# Mutations in a minibinder against a Halomonas heme oxygenase

The target is a biliverdin-producing heme oxygenase from Halomonas. Its site is a mostly helical surface with adjoining loops, mixing charged, polar and hydrophobic side chains.

Target sequence: MEADELARFLKRYTRQAHHRVDQHPRLKPLMQAELDLADYGRALAALYPAVNWLEHWVAKALEAFELAYPLVPRGPLLAADLIALGLAPAPTPPPQAEAMPASKACALGALYVLEGSRLGGDMIAHHVHQRLGNDAPMGFFTAPHPLGDGFWQAFWRFAAAECPPREWASMGNAAQQTFETFNAMLSLAPRG

Starting binder, with 63 residues: MDEEIYDFLFDMKSRIYLIRRKGGNPELIEKLMKLVVRAANGDYENFEEDYKKLKKEVDEFLS

Folding the sequences together gives this model.
Amino acid sequence: MEADELARFLKRYTRQAHHRVDQHPRLKPLMQAELDLADYGRALAALYPAVNWLEHWVAKALEAFELAYPLVPRGPLLAADLIALGLAPAPTPPPQAEAMPASKACALGALYVLEGSRLGGDMIAHHVHQRLGNDAPMGFFTAPHPLGDGFWQAFWRFAAAECPPREWASMGNAAQQTFETFNAMLSLAPRG
Amino acid sequence: MDEEIYDFLFDMKSRIYLIRRKGGNPELIEKLMKLVVRAANGDYENFEEDYKKLKKEVDEFLS
């Protein structure tokens, strides 16, 4: 009940920032009908520093606010995918100003962005497999979640238990800022 | 992008997830994925009609 209300609120609150990431020019090829292996590799190269940044940020946030949520980084799997394609993973730029999330609600907002990306990743994995088959290494997109297939419902239950309704706007703001930073990282990524 | 098409694409991630949670439906997922790919390529011919038909089918499966 409260988890469903929080989910609807967050989706509405972050709608535009989420859409801008989904439509980022460096990610668009992942869903194109004529996707080829070179386009796939270039998109993964752009993703790698942004994903590394996001995972590092979320890990720090969970630790800072003692949030007991299972996080298994997938950045190493993305690096392995790039290496299998004959590409070098680019260095992750240092975090801006070494900032920390201001609150538990802010940490949950960043976590929302990271966890929600798995749903988009599932769509991408489906399309990539249809287009490229076994030629496309997909360790990043197909990595199992430590909470299993019910991870998304488990995330919302966790978030609702940790974030009371008066803090939902703070969580939404942090999620929006996280999408905006991720978008900026995609734009700045070296062209591999 | 038309608002209805945007809302469809925004919600698509959740719908595929829910279909898989309810035991899966490969044919339904393929229909959804084909619409997503059409939208990504700017192929909006009859998109609203196809979307509305597919949405009814998805809602029926998930109900």

All structures and outcomes here are computed predictions, not laboratory measurements. Each design mutates the best binder so far, called the working design, and is compared with it.

## 1. Arg20Phe

Arg20Phe is predicted to destabilize the complex severely. Arg20, on the binder's first helix, forms a salt bridge with target Asp122. Phenylalanine puts a bulky, uncharged ring beside that carboxylate, a plausible mismatch, and no reliable binding mode emerges.

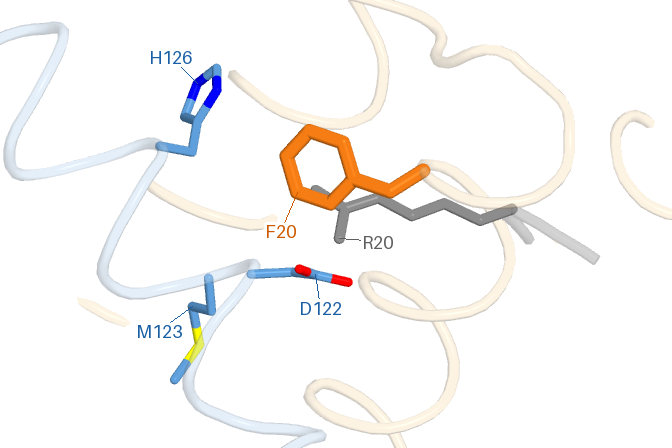
Arg20Phe near target Asp122, Met123 and His126, with the old side chain gray, the new one orange and target residues blue. The close-ups each come from a single predicted structure, whose polar contacts are dashed; the text follows the consensus of the predictions, so the two can differ.

## 2. Lys13Met + Asn41Thr

Lys13Met + Asn41Thr comes out far behind in the prediction, with its placement uncertain. Binder Lys13 pairs with target Asp22, hydrogen-bonds to His18 and lies against Leu119, Gly120 and Met123; methionine lacks its charged tip. Threonine removes the second-helix amide that bonds to the backbone of target Ala33. Either change could be responsible.

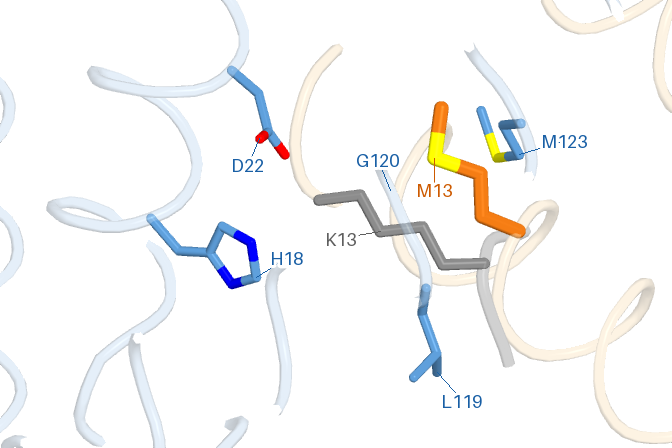
Lys13Met, laid onto the earlier pose, near target His18, Asp22 and Met123.

## 3. Phe10Met + Asn41Phe

Phe10Met + Asn41Phe is strongly disfavored by the calculation, which cannot dock it convincingly. The binder gives up a first-helix ring resting on target Lys11, Arg15 and His18, along with the hydrogen-bonding side chain at position 41. Their effects cannot be separated.

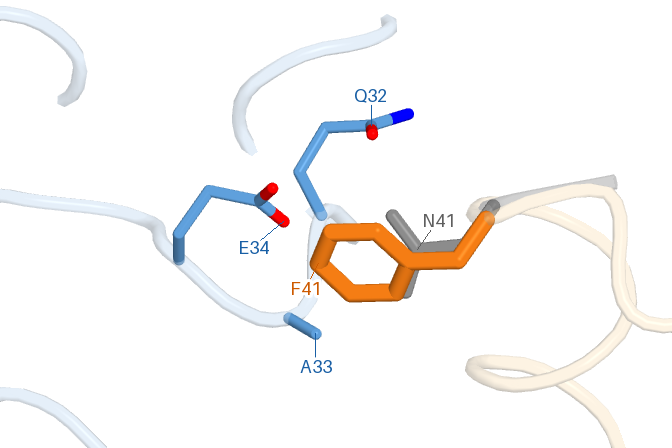
Asn41Phe, laid onto the earlier pose, near target Gln32, Ala33 and Glu34.

## 4. Glu30Asp + Asn41Asp

Glu30Asp + Asn41Asp leaves predicted binding essentially unchanged. On the binder's second helix, the shorter Asp30 only grazes target His126, to which glutamate forms a hydrogen bond. Asp41, shaped like asparagine, still bonds to the backbone of target Ala33. The starting binder remains the working design.

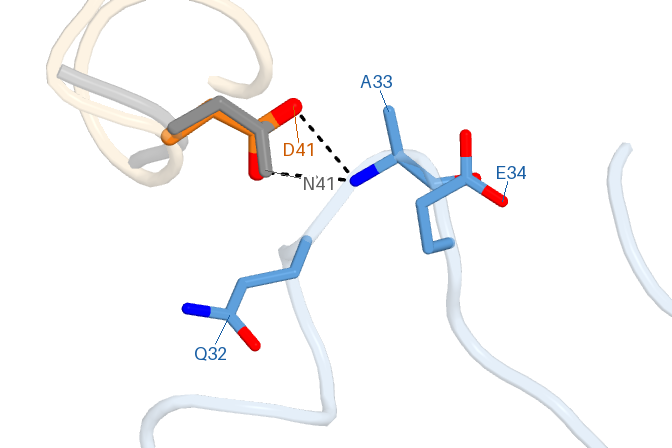
Asn41Asp beside target Gln32, Ala33 and Glu34.

## 5. Phe10Val + Arg20Pro

With Phe10Val + Arg20Pro, the modelled interaction gets weaker. The small Val10 merely brushes target Lys11, while Pro20 loses the salt bridge to target Asp122 and may strain the helix. The setback is milder than with Arg20Phe, suggesting that lost charge is only part of that earlier result.

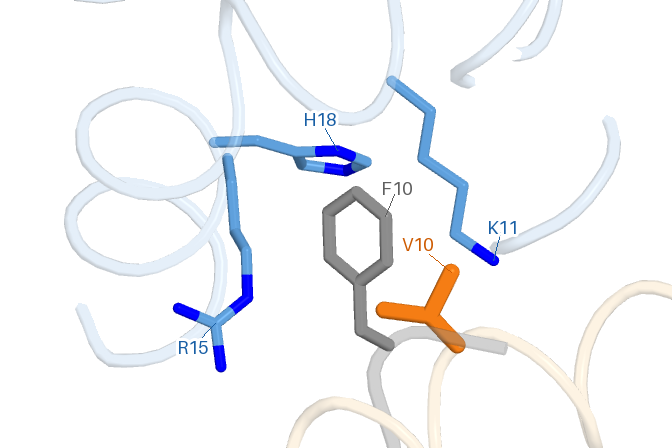
Phe10Val near target Lys11, Arg15 and His18.

## 6. Phe10Trp + Lys13Glu

Phe10Trp + Lys13Glu is predicted to impair binding. Trp10 still meets target Lys11 and His18, but not Arg15. Glu13 retains lysine's nonpolar contacts yet brings a negative charge close to target Asp22. Repulsion in place of a salt bridge is a likely cause, although tryptophan may contribute.

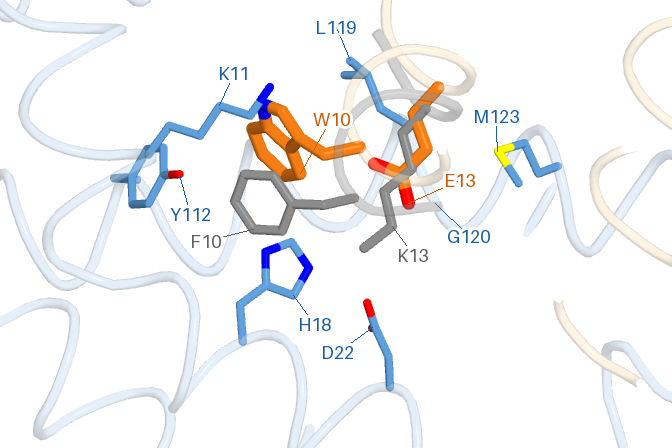
Lys13Glu + Phe10Trp amid target Lys11, His18, Asp22, Leu119 and Met123.

## 7. Ile16Thr

The calculation disfavors Ile16Thr. Ile16, on the binder's first helix, rests against target Met123, whereas the smaller, more polar threonine makes no lasting contact. The methionine appears to need a hydrophobic partner long enough to reach it.

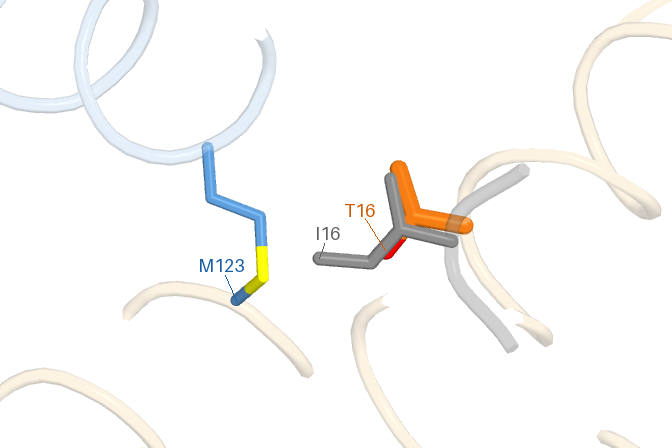
Ile16Thr next to target Met123.

## 8. Tyr6Met + Val37Ala

Tyr6Met + Val37Ala falls far behind in the prediction and has no well-defined position on the target. Binder Tyr6 lies against target Arg15 and His19, and Val37 against target Ala33 and His127. Removing a ring from the first helix and trimming the second may leave too little packing.

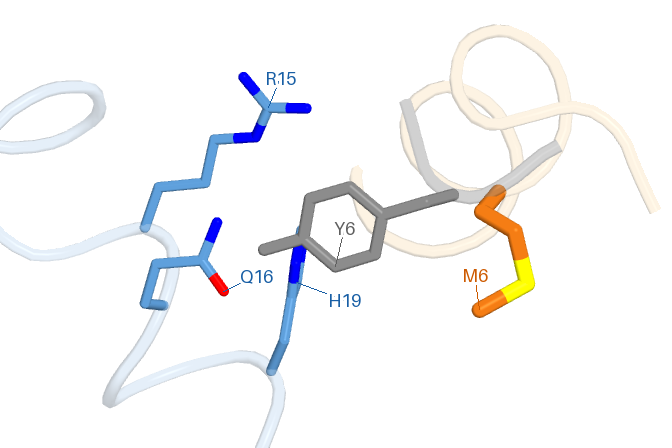
Tyr6Met near target Arg15, Gln16 and His19.

## 9. Arg20Leu + Arg21Lys

Arg20Leu + Arg21Lys is predicted to impair binding greatly, leaving the arrangement of the complex unresolved. Leucine cannot pair with target Asp122. Binder Arg21 touches the target loop at Asp149 and Gly150 and hydrogen-bonds to Gln153; lysine keeps its charge but lacks the broad guanidinium group. Both losses may matter.

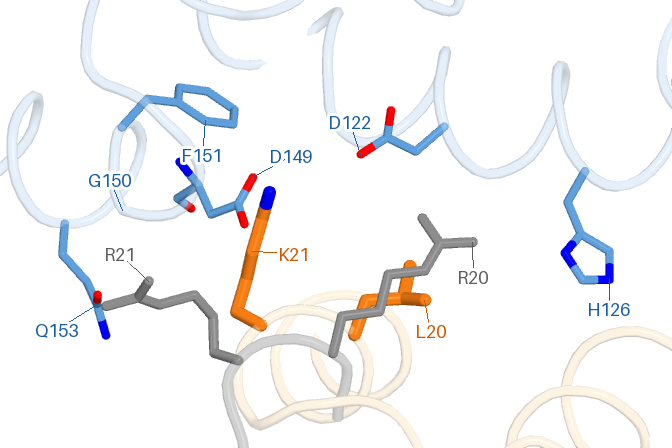
Arg21Lys + Arg20Leu, laid onto the earlier pose, near target Asp122, Asp149, Gly150 and Gln153.

## 10. Ala40Leu

Ala40Leu is predicted to stabilize the complex and becomes the working design. This second-helix position touches target Met31 before and after, but the larger leucine probably covers it better, despite losing a backbone hydrogen bond to target Gln32. Elsewhere, binder Tyr6 gains contact with target His18, and binder Tyr17 with target Gln153.

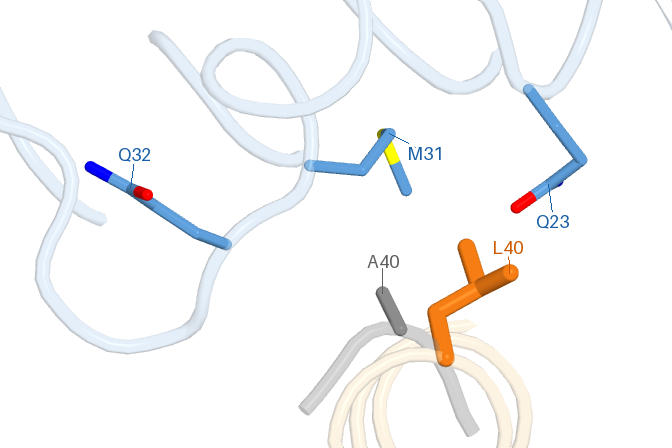
Ala40Leu near target Gln23, Met31 and Gln32.

## 11. Leu40Ile

Leu40Ile comes out behind in the prediction. Isoleucine still touches target Met31, but binder Tyr6 leaves target His18 and binder Tyr17 loses a hydrogen bond to target Gln153. Since the two side chains are isomers, shape is the likely difference: branching near the backbone may seat the helix less well.

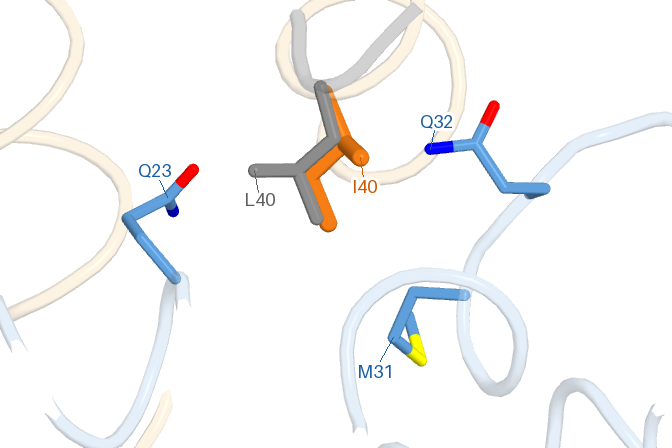
Leu40Ile near target Gln23, Met31 and Gln32.

## 12. Met1Tyr

Met1Tyr makes no appreciable difference to the modelled interaction, so methionine stays. At the binder's N-terminus, Met1 only skims target Gln16 and tyrosine finds no consistent partner, as expected for a peripheral position.

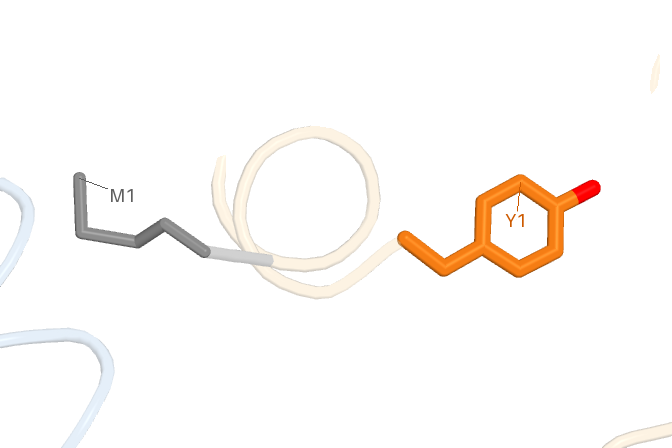
Met1Tyr, with the old binder laid onto the new pose and no target residue close enough to draw.

## 13. Tyr17Leu

Tyr17Leu makes the modelled interaction much weaker. On the binder's first helix, Tyr17 nestles against target Leu119, Phe151 and Trp152 while hydrogen-bonding to Gln153 and the backbone of Asp149 and Trp152. Leucine reaches the same hydrophobic residues but makes none of these bonds. This patch seems to reward tyrosine's combination of ring and hydroxyl.

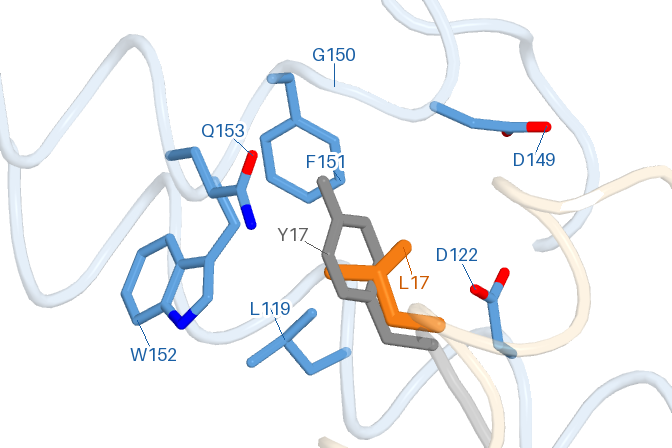
Tyr17Leu among target Leu119, Asp149, Phe151, Trp152 and Gln153.

## 14. Phe10Gln + Met33Ile

Phe10Gln + Met33Ile is favored by the calculation, and both mutations join Leu40 in the working design. Gln10 leaves target Lys11, stays against His18 and adds a hydrogen bond to Asp22, suggesting that an amide suits this polar patch. On the second helix, Ile33 keeps methionine's contacts with target Met123 and His126 but not His127. Binder Tyr6 also shifts from target Arg15 and His18 toward Asp22 and Gln23. Neither mutation can be credited alone.

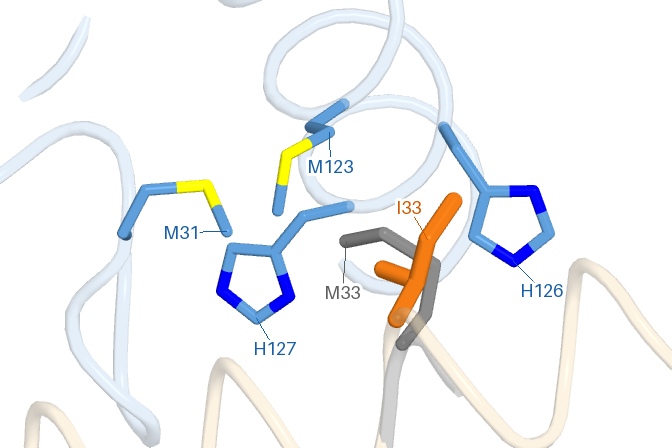
Met33Ile near target Met31, Met123, His126 and His127.

## 15. Asn41Asp

Asn41Asp comes out level in the prediction and is not kept. Binder Asn41 here bonds to the backbone of target Met31 and Ala33, while aspartate makes no persistent contact. New packing may compensate, with binder Ile29, Ile33 and Val37 reaching target His126, His127 and Met31, respectively.

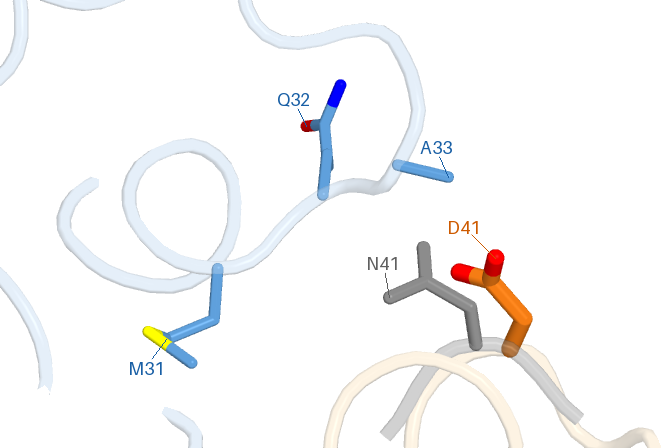
Asn41Asp beside target Met31, Gln32 and Ala33.

## 16. Leu40Ala

Leu40Ala is predicted to destabilize the complex substantially. Alanine still touches target Met31 and recovers the backbone bond to Gln32, but binder Glu3 and Asp7 lose hydrogen bonds to target His19. The reversal supports the idea that leucine's larger nonpolar surface helps position the binder.

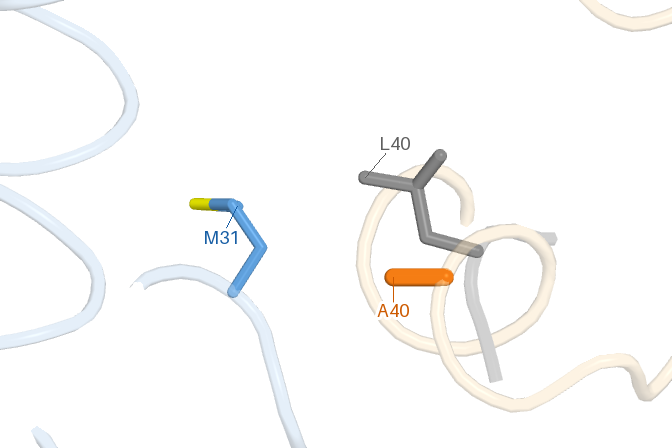
Leu40Ala against target Met31.

## 17. Arg20Phe + Leu40Ala

The calculation heavily disfavors Arg20Phe + Leu40Ala and gives no trustworthy docking geometry. The binder loses both its salt bridge to target Asp122 and leucine's bulk against target Met31. Each mutation is also costly alone, in designs 1 and 16.

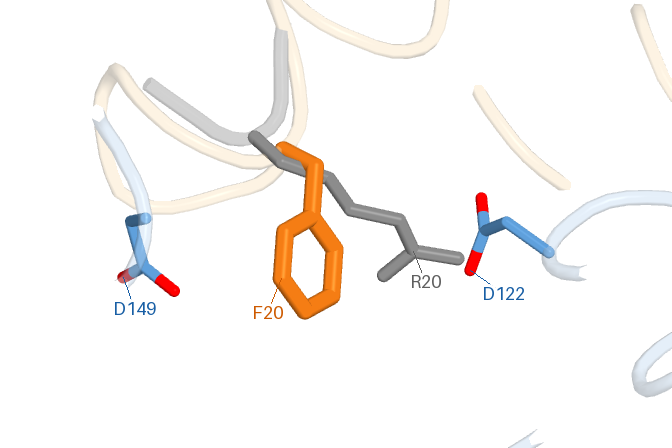
Arg20Phe, laid onto the earlier pose, near target Asp122 and Asp149.

## The final design

The best binder is design 14, which differs from the start by Phe10Gln + Met33Ile + Ala40Leu. It comes out far ahead of the starting binder in the prediction, and its interface is modelled with confidence.

Final sequence: MDEEIYDFLQDMKSRIYLIRRKGGNPELIEKLIKLVVRALNGDYENFEEDYKKLKKEVDEFLS

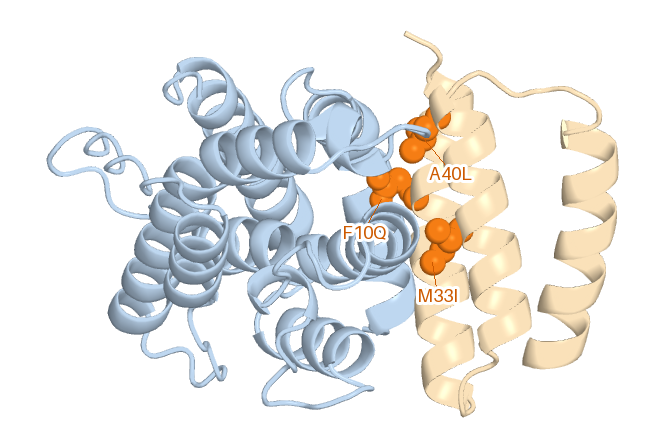
The whole final complex, with the target pale blue, the binder pale orange and side chains that differ from the start as orange spheres.

## What the predictions favor

Single mutations give the clearest guidance. The predictions favor binder Tyr17 for packing and hydrogen bonding around target Asp149 to Gln153, Arg20 opposite target Asp122, Ile16 against target Met123, and Leu40 against target Met31.

Paired mutations suggest, less firmly, keeping binder Lys13 and placing Gln10 near target Asp22, with hydrophobic Ile33 beside target Met123 and His126. Binder Tyr6, Arg21 and Val37 also contact the target, but are never mutated alone. Binder position 1 tolerates tyrosine, and positions 30 and 41 tolerate aspartate.

The calculation argues against threonine at binder position 16, leucine at 17, phenylalanine at 20, alanine or isoleucine at 40, and probably a negative charge at 13. Overall, it favors well-fitted hydrophobic side chains on the target's methionines and positive or hydrogen-bonding partners for its aspartates.